# Substitutions in a nanobody against 3-dehydroquinate dehydratase

Target, 3-dehydroquinate dehydratase from Actinomycetota: MNDNSILLAHGPNLNTLGTREPKIYGSTSLGEIETAVRVLGAELGLQVDTLQSNSESVLVQEVQRAKGRYDAIILNAGALTHYSFALGDALAYYGGLVVEVHMTNVYARENWRHLSVVAPHAKGSIVGFGAVGYELAVRAVKQFLSNSL

Starting nanobody, numbered sequentially along the chain: QVQLVESGGGLVQAGGSLRLSCAVSGRTLDIQFNGWFRQAPGKEREFVAGISVNGGGTYVADSAKGRFTISRDNAKNSVYLQMDSLKPEDTALYYCAASDVDFGKRSRRADLYDYWGQGTQVTVSS

Backbone model:
Amino acid sequence: MNDNSILLAHGPNLNTLGTREPKIYGSTSLGEIETAVRVLGAELGLQVDTLQSNSESVLVQEVQRAKGRYDAIILNAGALTHYSFALGDALAYYGGLVVEVHMTNVYARENWRHLSVVAPHAKGSIVGFGAVGYELAVRAVKQFLSNSL
Amino acid sequence: QVQLVESGGGLVQAGGSLRLSCAVSGRTLDIQFNGWFRQAPGKEREFVAGISVNGGGTYVADSAKGRFTISRDNAKNSVYLQMDSLKPEDTALYYCAASDVDFGKRSRRADLYDYWGQGTQVTVSS
């Protein structure tokens, strides 16, 4: 059935982490985040696959394909979080465990960042903890998959 | 709308070297992982090497470890397989492959790749 596989997905502009506004997003690169999540995942018995795209259509497609393929998605959709109803509908179709992550506290930023089309389809959201938020997300996923009913 | 074109195959003596190239076109920014596979006549297609786009590293099959090196040139959207110390058992049709997802260690599975080239023949004579 499942092999405890999870998808770590990143939306637009997150490929620039590490050099983009380090006072806001920190100095940790996307590759470093992905590696840390894979290492922690393996320690917890989780296989982690990764995806980053600046294309809404690629994210929509891969979220759709995640149905039956991944037991959970950890998602930082970037700005798509705040306006992509197409991504929201793809997450509804997926229907599995979703954990939303943002590196910054989006509620302390511009007003338009306060709405999330991801959050209604997520089990929970982790915001404002920088790269540590991804480690928290992996542990949350492990907890809920271990308690699978 | 991702196209992969291999080149650089040919005939080489045992112990020699070849460099295969894979030109990637189309939606190249969406590619997260590149792989090389090979298939000898009468055998199943097998993984040779793979490379993560986001610095997750490289993977090389045990039969090629120490002899083959995979690399990328982001500016040219190209993937390379440097093959050194070639043996007659390396004779095969070599395929470039790409995926929208980085499957890590599971990237040895051909069924996980979204895009495939037509292949380039490598023949290693004794």

Nothing here was measured in a lab: every structure and outcome is a computer prediction.

## Round 1: Asn54 to Asp, Gly104 to Gln

What are these substitutions likely to do to binding?

Result: Likely diminish it greatly. Binder Asn54, in CDR2, lies at the edge of target Leu30, Gly31 and Glu34, while Gly104, in CDR3, grazes target Arg38. The variant has no reliable pose. Aspartate may repel Glu34, or the loop may need glycine's flexibility. The starting design remains the parent sequence.

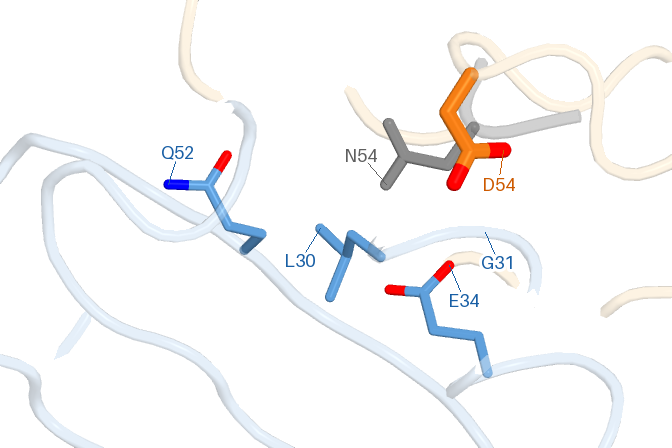
Asn54 to Asp, overlaid on the parent pose near target Leu30, Gly31 and Glu34, with the old side chain gray, the new one orange and target residues blue. The close-ups each come from a single predicted structure, whose polar contacts are dashed; the discussion ignores those that don't recur across predictions.

## Round 2: Asp102 to Gly, Phe103 to Leu

If adopted, would this pair be worth keeping?

Result: No, predicted binding declines sharply. Binder Asp102 makes a salt bridge with target Arg38 and backbone hydrogen bonds to Arg38 and Thr50. Binder Phe103 rests against target Asp49 and hydrogen-bonds through its backbone to Gln47. No convincing pose survives, perhaps because glycine removes the charge and loosens the backbone.

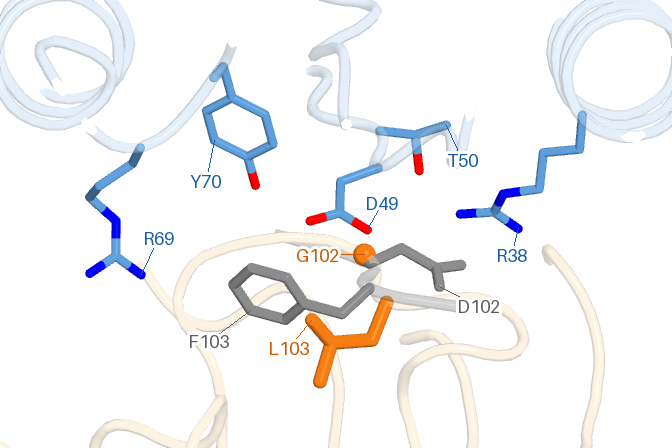
Asp102 to Gly and Phe103 to Leu, with target Arg38, Asp49 and Thr50.

## Round 3: Gly104 to Arg, Arg106 to Leu

Do these substitutions reduce affinity?

Result: Yes, predicted affinity falls steeply. Leucine cannot replace binder Arg106's salt bridge with target Asp49, and Arg104 puts a positive charge near target Arg38. Either could explain why the variant finds no dependable placement.

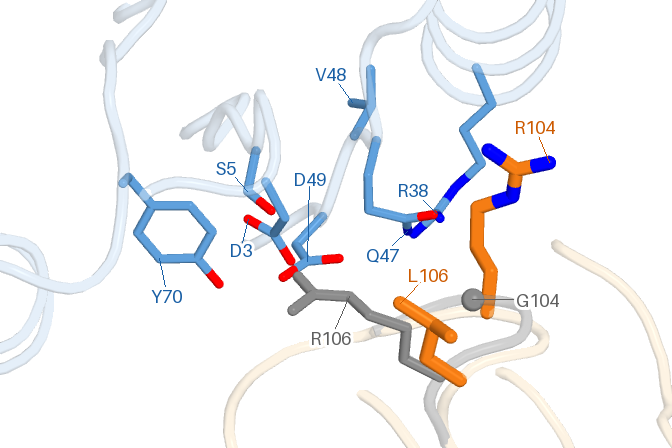
Gly104 to Arg and Arg106 to Leu, overlaid on the parent pose near target Arg38 and Asp49.

## Round 4: Asp100 to Glu, Phe103 to Tyr

What is this pair likely to do to binding?

Result: Likely little or nothing. Binder Glu100, like aspartate, sits near the negative charge of target Glu62, and Tyr103 repeats phenylalanine's contacts with target Gln47 and Asp49. A few contacts change elsewhere, but both substitutions largely preserve the chemistry. The parent sequence stays.

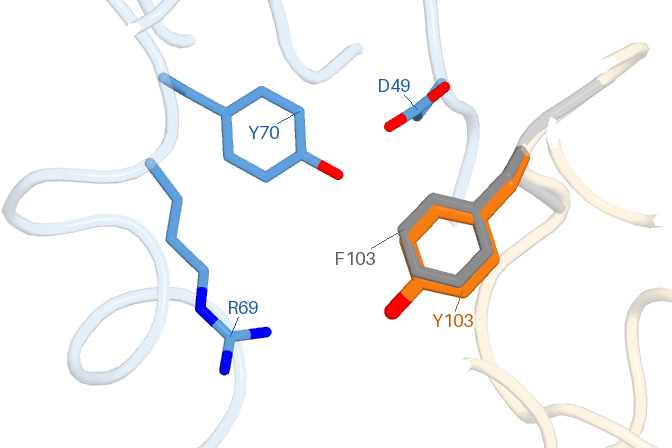
Phe103 to Tyr, with target Asp49, Arg69 and Tyr70.

## Round 5: Val101 to Gln, Phe103 to Ile

Would these substitutions be worth keeping?

Result: No, modelled binding is far weaker. Binder Val101 lies against target Glu62, and Phe103 against target Asp49, but the variant cannot be placed reliably. Glutamine may be too long and polar, or isoleucine's branching may distort the loop.

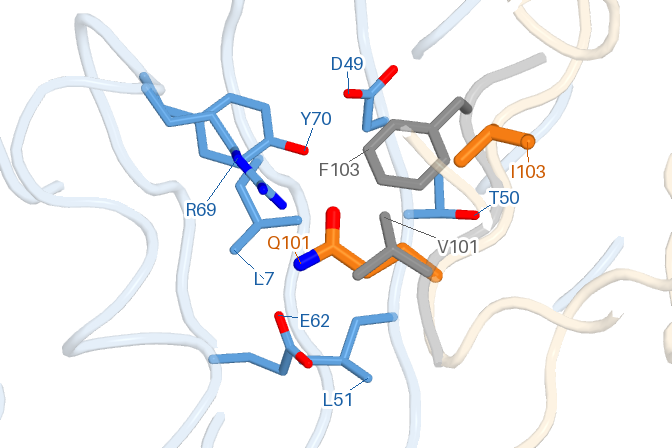
Val101 to Gln and Phe103 to Ile, overlaid on the parent pose near target Leu7, Asp49 and Glu62.

## Round 6: Asp100 to Phe, Phe103 to Leu

Does this pair reduce affinity?

Result: No, predicted affinity rises greatly. Binder Phe100 packs against Glu62 on the target's helix, where aspartate faced a like charge. Leu103 only brushes target Arg38, Asp49 and Tyr70. The pose shifts: binder Val101 gains target Leu7 and Asp49, binder Arg109 pairs with target Asp3, and binder Asp30 loses its hydrogen bond to target Ser53.

Replacing repulsion with packing plausibly helps, though neither substitution is tested alone. Leu103 also appears in round 2, which casts suspicion on Gly102 there. This variant becomes the parent sequence.

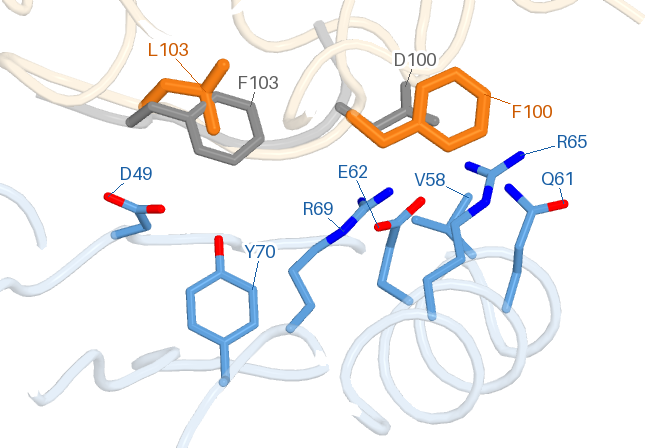
Asp100 to Phe and Phe103 to Leu, with target Asp49, Val58, Glu62 and Tyr70.

## Round 7: Gln32 to Ile, Val101 to His

What are these substitutions likely to do to binding?

Result: Likely weaken it severely. Binder Gln32, in CDR1, hydrogen-bonds to the backbone of target Gln52, which isoleucine's side chain cannot do. Histidine may also fit poorly in valine's place among target Leu7, Asp49 and Glu62. No trustworthy pose emerges.

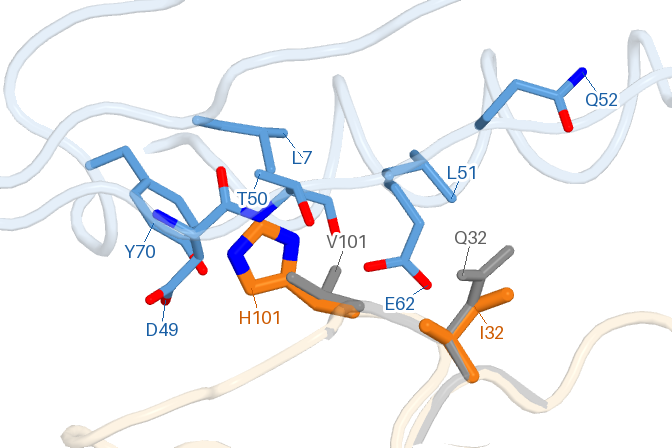
Gln32 to Ile and Val101 to His, overlaid on the parent pose near target Leu7, Gln52 and Glu62.

## Round 8: Leu103 to Arg, Gly104 to Ala

Would this pair be worth adopting?

Result: No, computed binding drops sharply. Binder Arg103 turns leucine's light contact into a salt bridge with target Asp49, but approaches the positive target Arg69. Ala104, like glycine, only grazes target Arg38. Despite gains elsewhere, binder Val101 loses target Leu7, Arg109 loses Asp3 and Leu112 loses Arg69. The new salt bridge apparently cannot offset these costs.

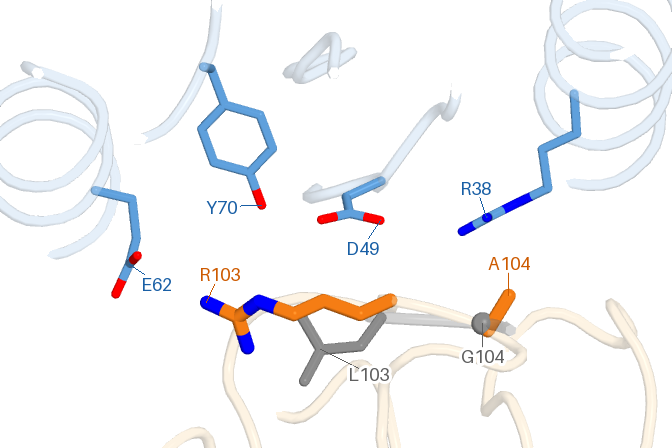
Leu103 to Arg and Gly104 to Ala, with target Arg38, Asp49 and Tyr70.

## Round 9: Val101 to Phe, Leu112 to Thr

Do these substitutions reduce affinity?

Result: Yes, expected affinity is much lower, with no credible pose. Phenylalanine may overfill binder Val101's space beside target Leu7, Asp49 and Glu62. Threonine also offers less nonpolar surface than binder Leu112 for packing against target Arg69.

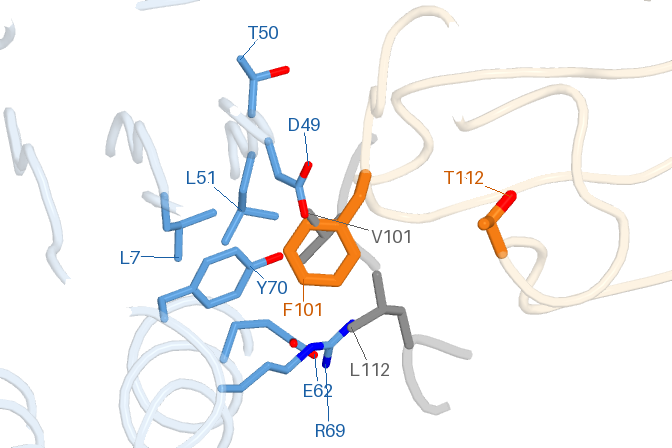
Val101 to Phe and Leu112 to Thr, with target Leu7, Glu62 and Arg69.

## Round 10: Leu103 to Pro, Asp114 to Glu

What is this pair likely to do to binding?

Result: Likely diminish it substantially. Binder Asp114 forms salt bridges with target Arg65 and Arg69. Glu114 keeps only the first and stays near the negative target Glu62. Pro103 loses leucine's faint touch on target Tyr70 and may constrain the loop. CDR1 gains hydrogen bonds, but binder Leu112 loses target Arg69 and Tyr115 loses its bond to Arg65.

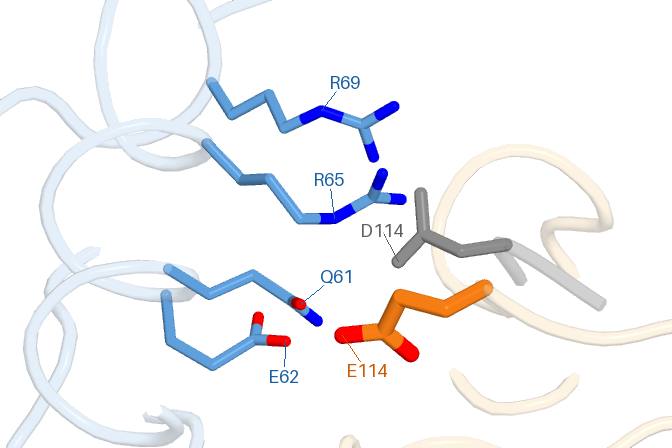
Asp114 to Glu, with target Glu62, Arg65 and Arg69.

## Round 11: Phe100 to Leu, Asp114 to Arg

Would these substitutions be worth keeping?

Result: No, predicted binding declines. Binder Leu100 still packs against target Glu62. Arg114 pairs with Glu62 and hydrogen-bonds to target Gln61, but gives up both of aspartate's salt bridges and faces the like charge of target Arg65. Binder Arg106 gains contacts, while Tyr115 loses its bonds to Gln61 and Arg65. Reversing the charge seems to exchange one repulsion for another.

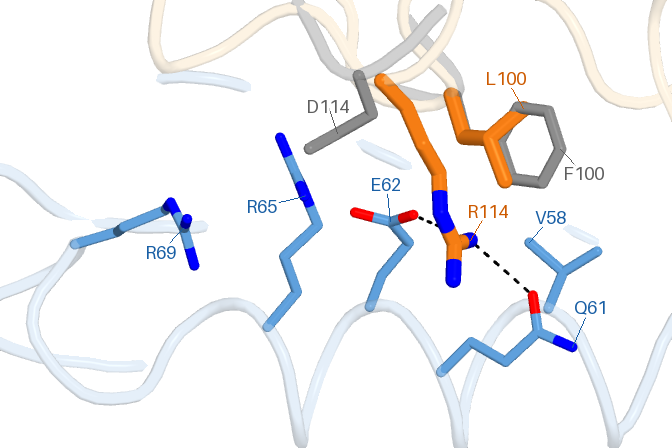
Phe100 to Leu and Asp114 to Arg, with target Gln61, Glu62 and Arg65.

## Round 12: Leu112 to Trp, Tyr115 to Thr

Does this pair reduce affinity?

Result: Yes, modelled affinity decreases. Binder Trp112 keeps leucine's contact with target Arg69 and adds Tyr70. Thr115, however, makes no lasting contact where tyrosine hydrogen-bonds to target Gln61 and Arg65, probably because it is too short. Binder Arg109's salt bridge with target Asp3 also disappears.

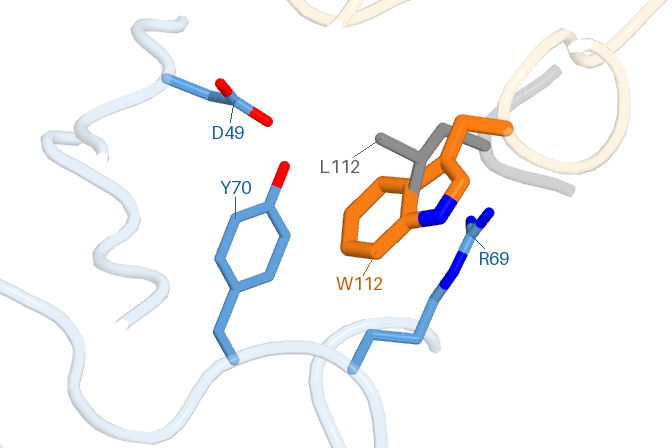
Leu112 to Trp, with target Asp49, Arg69 and Tyr70.

## Round 13: Leu103 to Glu, Tyr115 to Arg

What are these substitutions likely to do to binding?

Result: Likely reduce it drastically, leaving no reliable pose. Binder Glu103 brings a negative charge where leucine skims target Asp49. Arg115 brings a positive one where tyrosine bonds to target Gln61 and Arg65. Either could cause repulsion.

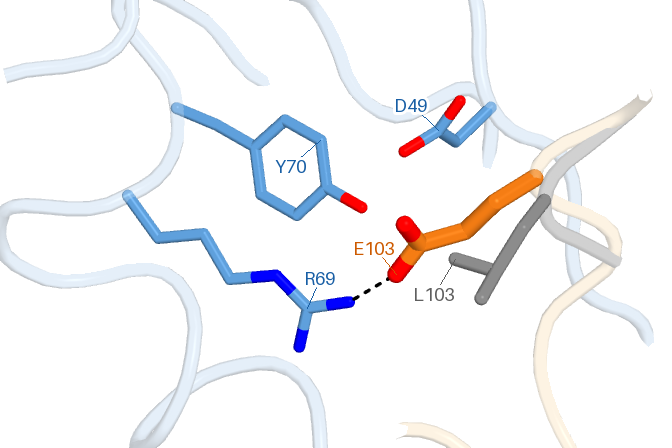
Leu103 to Glu, with target Asp49, Arg69 and Tyr70.

## Round 14: Asp30 to Glu, Phe100 to Tyr

If adopted, would this pair be worth keeping?

Result: No, predicted binding is far weaker. Binder Glu30 keeps aspartate's packing against target Val58 and adds a hydrogen bond to Ser53. Tyr100 extends phenylalanine's contact from target Glu62 to Val58 and Gln61. Meanwhile, binder Leu112 loses target Arg69 and Tyr115 loses both hydrogen bonds. Those losses may matter, but the contacts do not clearly explain so large a drop.

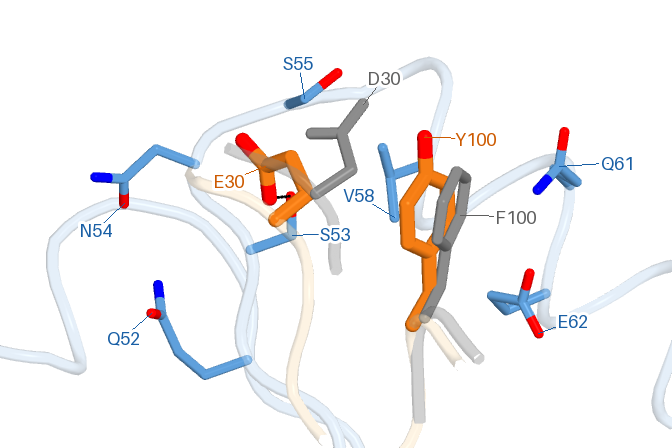
Asp30 to Glu and Phe100 to Tyr, with target Ser53, Val58, Gln61 and Glu62.

## Round 15: Val101 to Ile, Asp114 to Ala

Do these substitutions reduce affinity?

Result: No, predicted affinity increases. Binder Ile101 keeps valine's contacts with target Leu7, Asp49 and Glu62, and reaches Tyr70. Ala114 still packs against target Arg65, shedding both aspartate's salt bridges and its repulsion with Glu62. In CDR1, Arg27 gains target Ser55 and Val58, and Asp30 regains Ser53. Binder Gln32, Arg109 and Tyr115 each lose a polar contact.

Snugger packing and less repulsion may outweigh the losses, though the two contributions cannot be separated. This variant becomes the parent sequence.

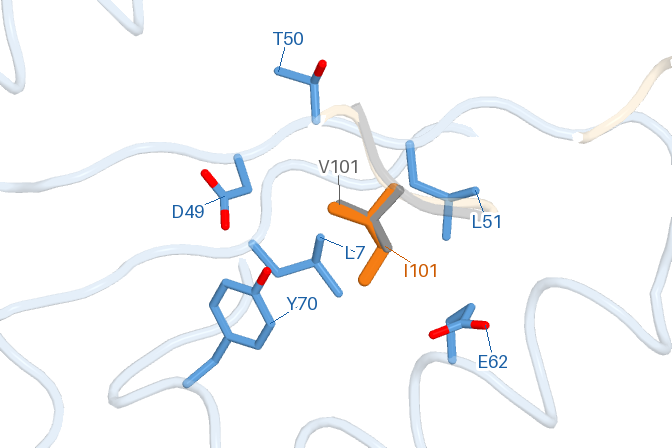
Val101 to Ile, with target Leu7, Asp49, Glu62 and Tyr70.

## Round 16: Leu112 to Tyr, Tyr115 to Trp

What is this pair likely to do to binding?

Result: Likely diminish it greatly. Binder Tyr112 keeps leucine's packing against target Arg69, bonds to its backbone and reaches Tyr70. Trp115 merely brushes target Gln61, losing tyrosine's hydrogen bond. Binder Arg106 loses its hydrogen bond to Arg69, Asp111 its salt bridge with Arg69, and Arg109 its bond to target Asn2. The larger side chains may disturb this polar network.

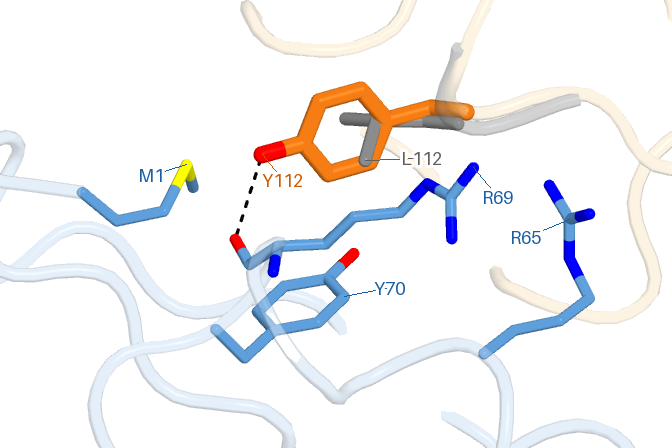
Leu112 to Tyr, with target Arg65, Arg69 and Tyr70.

## What this target wants from a binder

The best design comes from round 15 and carries Phe100, Ile101, Leu103 and Ala114. Its interface is confidently modelled, and it is predicted to bind far better than the starting nanobody.

Final sequence: QVQLVESGGGLVQAGGSLRLSCAVSGRTLDIQFNGWFRQAPGKEREFVAGISVNGGGTYVADSAKGRFTISRDNAKNSVYLQMDSLKPEDTALYYCAASFIDLGKRSRRADLYAYWGQGTQVTVSS

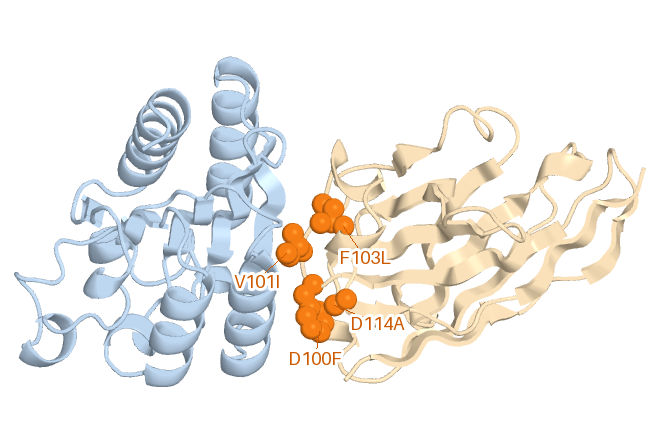
The whole final complex, with the target pale blue, the binder pale orange and side chains that differ from the start as orange spheres.

Because the substitutions come in pairs, preferences at single positions are inferences. The predictions favor a CDR3 with a nonpolar center: phenylalanine at 100 against target Val58 and Glu62, and a compact branched side chain at 101, ideally isoleucine, between the target's Leu7 strand and Glu62 helix. Leucine at 103, glycine at 104 and a small neutral residue at 114 complete the favored combination.

They also favor keeping the surrounding anchors. Binder Asp102 pairs with target Arg38 and bonds to the Thr50 backbone, Arg106 pairs with target Asp49, and Asp111 with target Arg69. Binder Leu112 packs against Arg69, and Tyr115 reaches target Gln61. From CDR1, Arg27 and Asp30 bond to target Ser55 and Ser53.

The predictions disfavor bulky or polar residues at 101, charges at 103, replacements for Gly104 or Tyr115, and charges at 100 or 114 near the target's mixed Glu62 and Arg65 patch. A new contact is not enough, since several variants gain one while losing others nearby and are predicted to bind worse.